# Editing a minibinder against a bacterial DUF1287 domain-containing protein

Target sequence: MKFAAALSFLFLSCSAFLMADNAALAAKAREQIGVTTSYDGSYQVIPYPNGDVPKNTGVCTDVVIRALRAFGLDLQKAVHEDMKANFSRYPNLWGLKGTDRSIDHRRVPNLRTFFTRKGWSVPVTKTAADYLPGDLVTWNLDAGGVPHIGIVSDKKTKQGTPLIIHNIGSGTQEEDCLFSFTITGHYRPVLKR

Starting binder: MKLNNASDEFLARVLKHMLGQFRYEIYNKGYTKEEEKEAYKELKKRMKEFRKSFLKLKKEAEK

All structures and outcomes here were computed, so each verdict reflects a predicted interface rather than a measured affinity.

## Step 1: R13H/V14L

Both edits fell in the binder's first helix. R13 had formed a salt bridge with target E175 and lain along target I168, G169 and S170, while V14 touched I168. The variant was predicted to bind much more weakly than the starting design. It could not be placed reliably on the target, leaving the cause unresolved.

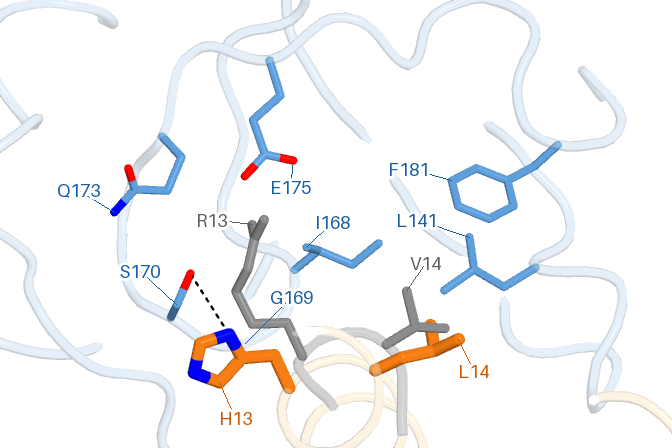
R13H/V14L near target I168, S170 and E175, with old side chains in gray, new ones in orange and target residues in blue. Throughout, dashed lines are the polar contacts of just the one model drawn; the text counts only contacts that most of the models share.

## Step 2: H17Q

Glutamine replaced binder H17, a first-helix residue nestled among target Y39, C60, L141, H148 and I168, with hydrogen bonds to Y39, H148 and the P147 backbone. Predicted binding became far weaker, and no dependable binding arrangement emerged. Glutamine can also form hydrogen bonds, but it probably could not reproduce the shape and bonding geometry of the ring in this pocket.

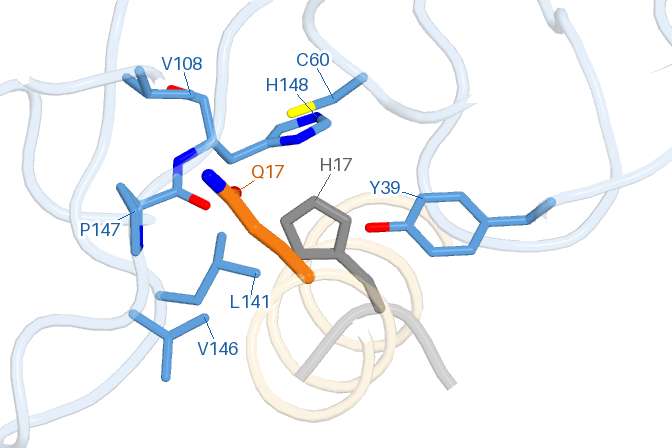
H17Q laid onto the earlier pose, among target Y39, C60, L141 and H148.

## Step 3: R13W/Y27L

Tryptophan replaced binder R13, the partner of target E175, and leucine replaced Y27, which rested against target Y43 from the loop between the helices. This pair was predicted to bind much more weakly, so the start remained the running best. The placement was too uncertain to read contacts. A bulky ring may have fitted poorly beside target I168 to S170, though neither edit was isolated.

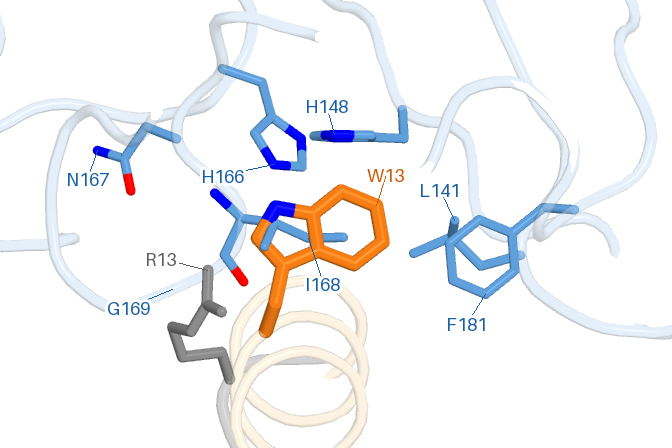
R13W laid onto the earlier pose, near target H148, I168 and G169.

## Step 4: Y24R/F50Y

Binder Y24, late in the first helix, had contacted target G41, V59, I103 and R106 and hydrogen-bonded to R106. F50, in the second helix, had leaned on target F181. With both replaced, the design was predicted to bind more weakly and was set aside.

R24 kept much of the packing and bonded to the target R106 backbone, while Y50 left F181 for target A143 and G144. Binder M18, K29 and R46 also lost contacts, although F10 and E25 gained some. Either a positive charge beside target R106 or the departure from F181 could have been responsible.

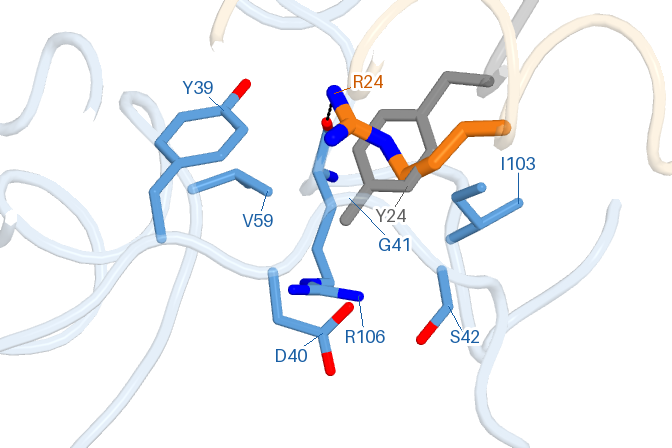
Y24R beside target G41, V59, I103 and R106.

## Step 5: R13S/Y27H

Serine took the place of binder R13, with its salt bridge to target E175, and histidine that of Y27, against target Y43. The design was predicted to bind more tightly and became the running best.

S13 touched target G169 and hydrogen-bonded to S170. H27 stayed against target Y43 and bonded through its backbone to target R107. The salt bridge proved dispensable here, as did the bond from binder H17 to target H148. A small polar residue may have suited position 13 better than arginine or the rings tried earlier, but the credit belonged to the pair.

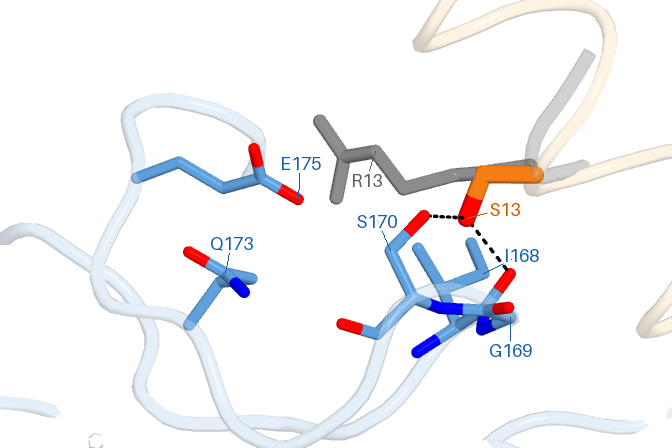
R13S beside target G169, S170 and E175.

## Step 6: K2W/N4R

These edits lay in the binder's N-terminal loop, where the K2 backbone had hydrogen-bonded to target S180 and N4 had touched target D176. Modelled binding was far weaker than for the running best. W2 only grazed D176, the S180 bonds were gone, and R4 found no lasting partner. The larger side chains probably kept this segment from lying against the target.

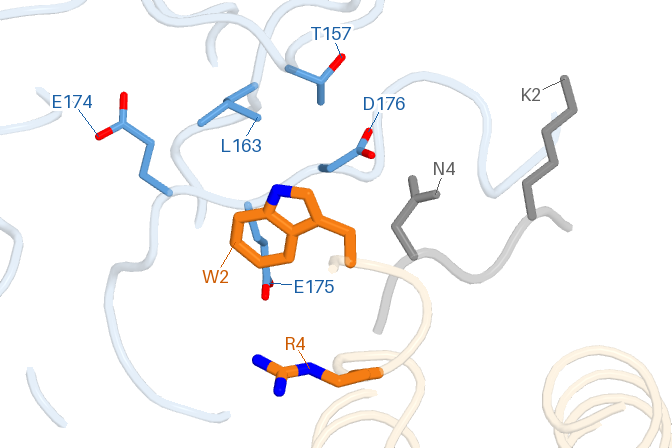
K2W/N4R near target E175 and D176, with the old binder laid onto the new pose.

## Step 7: N5D/G20Y

Binder N5, in the N-terminal loop, had only brushed target E175, and G20, in the first helix, had done the same to target Y39 and G41. Replacing them gave a design predicted to bind much more weakly, with no trustworthy placement. Aspartate may have been repelled by E175, or tyrosine may have lacked room where glycine had fitted.

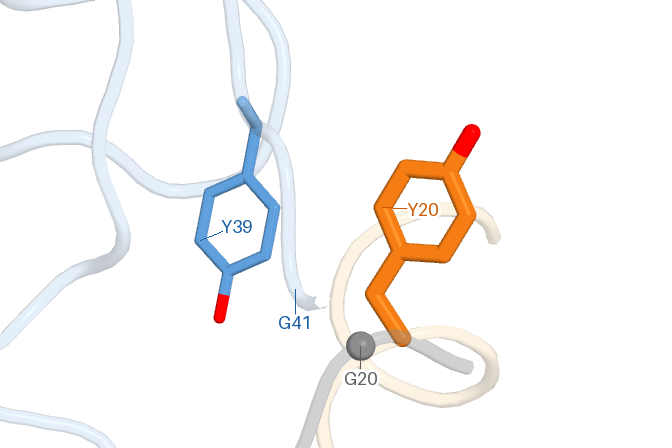
G20Y next to target Y39 and G41.

## Step 8: N28G

This edit removed the side chain of binder N28, in the loop between the helices, which had lightly touched target W94, L96 and D100. The variant was predicted to bind more tightly, and N28G was carried forward. G28 merely skimmed L96, and binder E25 lost its contact with W94, so the contacts did not explain the gain. Glycine may have allowed a more comfortable turn.

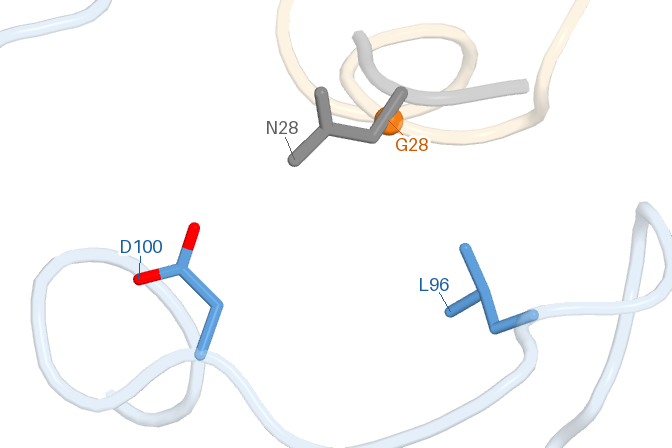
N28G near target L96 and D100.

## Step 9: N4Q

In the running best, binder N4 sat against target D176 and hydrogen-bonded to both its side chain and its backbone. Glutamine kept the amide but added a methylene group. The prediction was much weaker binding, and the edit was dropped.

Q4 made no stable contact and the binder shifted. Its M1 moved from target F181 to D176, and K2 lost its bonds to target S180. As with arginine in step 6, a longer side chain seemed unable to hold the terminus where asparagine had.

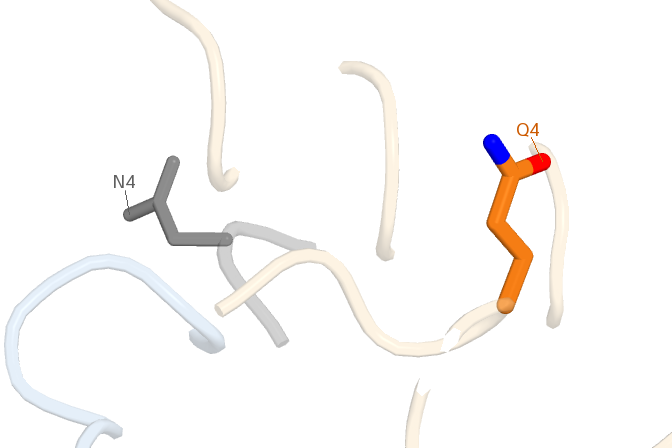
N4Q, with the old binder laid onto the new pose.

## Step 10: Y24M/L43M

Methionine went into both helices. Binder Y24 had lain against target G41, V59, I103 and R106, bonding to R106 and, through its backbone, to R107. L43 had lacked any consistent target contact. Together the edits were predicted to tighten binding, giving a new running best.

M24 preserved the packing and the backbone bond, M43 reached target V146, and binder S13 gained hydrogen bonds to the target backbone at I168, G169 and S170. Flexible nonpolar side chains may have let the helices seat better, although neither methionine was tested alone.

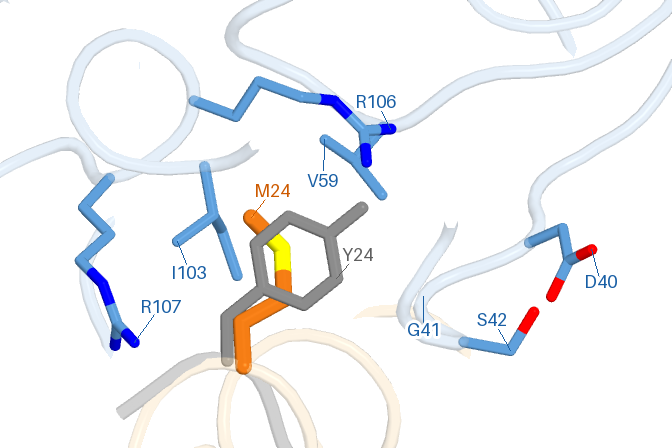
Y24M among target V59, I103, R106 and R107.

## Step 11: K29L

Leucine replaced binder K29, which had rested on target W94 from the connecting loop. The variant was predicted to bind far more weakly. L29 still touched W94, but at the distant N-terminus binder M1 lost target F181 and K2 lost its bonds to target S180. That loosening may have mattered, though the local contacts did not show why it happened.

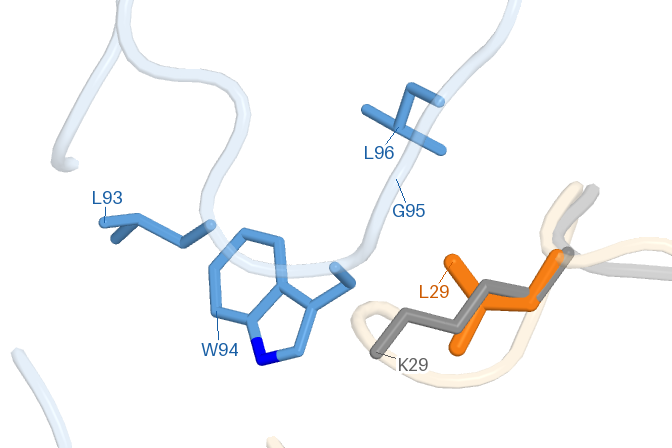
K29L beside target L93, W94 and L96.

## Step 12: R23K/Y31L

Binder R23, in the first helix, had just grazed target G41, and Y31, in the connecting loop, had no regular target partner. Predicted binding stayed about the same after the edits, and the running best was retained. K23 likewise grazed G41 and L31 remained unengaged, suggesting that both positions were peripheral.

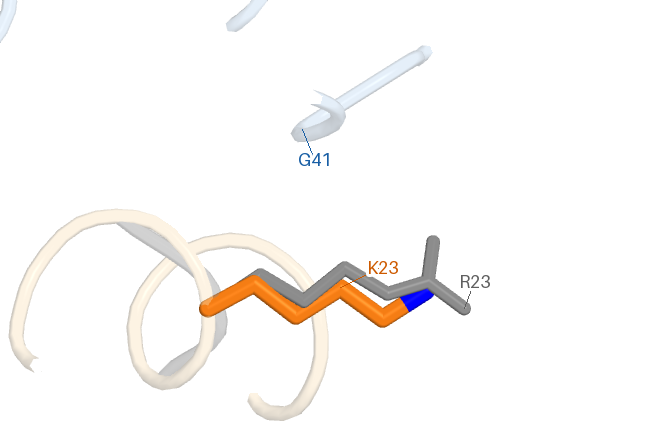
R23K near target G41.

## Step 13: V14I/T32S

These edits enlarged binder V14, which touched target I168, and trimmed loop residue T32, which had no persistent contact. The design was predicted to bind about as tightly as the running best and was not adopted. I14 still met I168 and S32 gained no partner, so the interface apparently changed little.

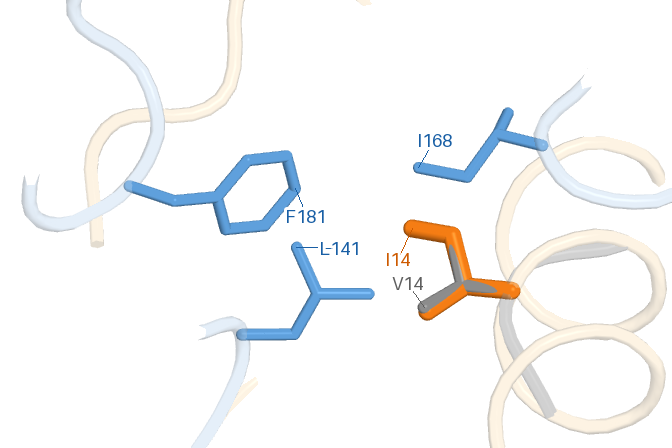
V14I among target L141, I168 and F181.

## Step 14: V14I

Isoleucine alone replaced binder V14, against target I168. Again there was no appreciable change in predicted binding. I14 kept the same contact, so the extra carbon seemed to fit without adding anything useful.

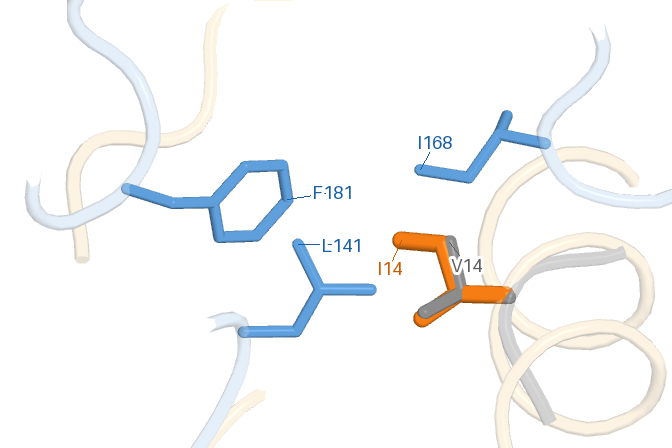
V14I facing target I168, with L141 and F181 nearby.

## Step 15: R23K

Binder R23, in glancing contact with target G41, became lysine with no accompanying edit. Modelled affinity was essentially unchanged. K23 retained the positive charge and the faint contact, which suggested that arginine's guanidinium group had no special role.

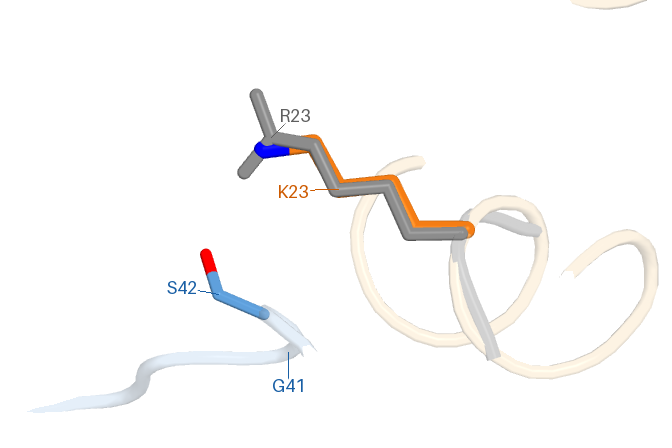
R23K beside target G41 and S42.

## Step 16: V14I/R23K

This step combined the edits at binder V14, against target I168, and R23, at the edge of target G41. The combination was predicted to bind much like the running best, which stayed in place. Both new residues kept the old contacts, with no sign that they reinforced each other.

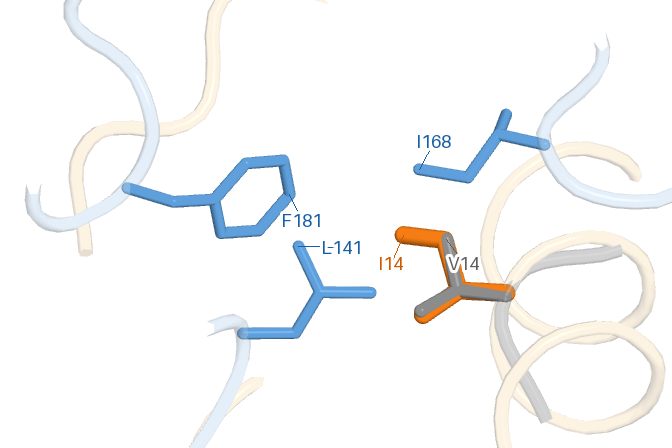
V14I with target L141, I168 and F181.

## Step 17: Q21M/K29T

Binder Q21, in the first helix, had hydrogen-bonded to target Y39 and touched V146, while K29 lay on target W94. The edits left predicted binding roughly level and were not kept.

M21 lost the hydrogen bond but contacted target V59, C60 and V146. T29 stayed on W94, joined by binder F22, I26 and Y31. Added nonpolar contact may have offset the lost bond. Lysine was evidently not essential at position 29, at least alongside M21.

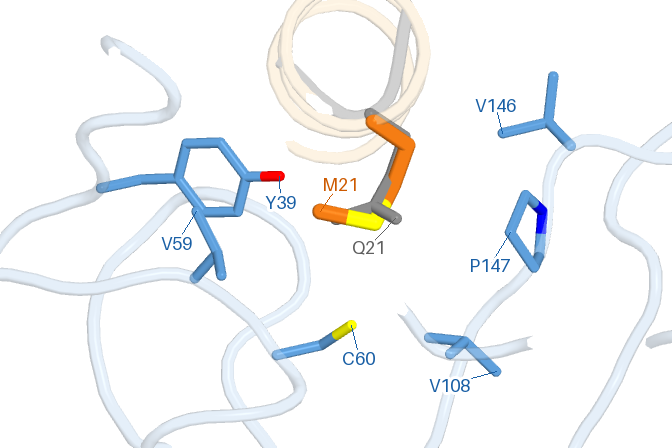
Q21M among target Y39, V59, C60 and V146.

## Step 18: E25A

Alanine replaced binder E25, near the end of the first helix, which in the running best again lay against target W94. The variant was expected to bind about as tightly and was not carried forward. A25 left W94 and only brushed target R107, so the glutamate's contact probably contributed little.

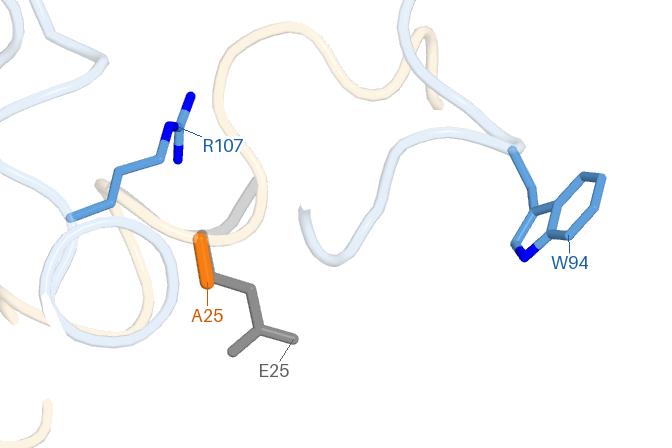
E25A near target W94 and R107.

## The final design

The overall best design came from step 10 and carried R13S/Y24M/Y27H/N28G/L43M. It was predicted to bind far more tightly than the start, with a confidently modelled interface.

Final binder: MKLNNASDEFLASVLKHMLGQFRMEIHGKGYTKEEEKEAYKEMKKRMKEFRKSFLKLKKEAEK

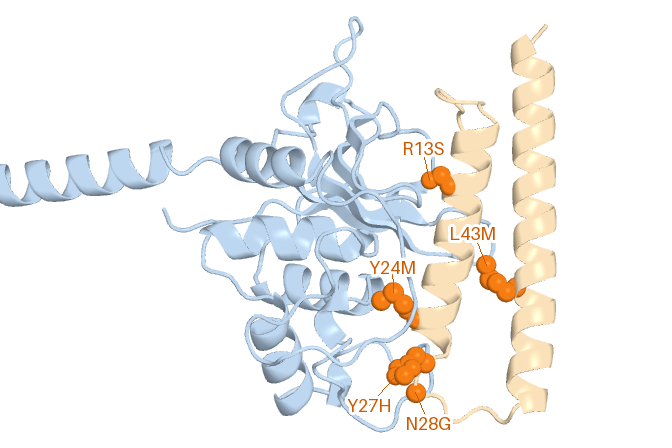
The final complex, with the target in pale blue, the binder in pale orange and side chains that differ from the start as orange spheres.

## What this target wants from a binder

The predictions favored a first helix anchored by H17 in the pocket formed by target Y39, C60, L141, H148 and I168. To one side, they favored a small polar serine at binder position 13, against target I168 to S170, with valine or isoleucine at 14. To the other, they favored methionine at 24 against target V59 and I103, histidine at 27 on target Y43, and glycine at 28. From the binder's second helix, M43 met target V146, R46 formed a salt bridge with target D142, and F50 rested on target F181. The preferences at 13 and 27, and at 24 and 43, were shown only as pairs, and R46 was never varied.

The predictions also favored a seated binder N-terminus, with asparagine at 4 bonded to target D176, the K2 backbone bonded to target S180, and M1 on target F181. Variants seen to lose the S180 bonds were all predicted to bind far more weakly.

The single edits to avoid, on these predictions, were H17Q, N4Q and K29L. Rings at binder positions 2, 13 or 20, arginine at 4 or 24, aspartate at 5, leucine at 14 or 27 and tyrosine at 50 appeared only in unfavorable pairs, so their individual costs remained uncertain. Positions 23, 25, 31 and 32 tolerated the replacements tried, without a predicted gain.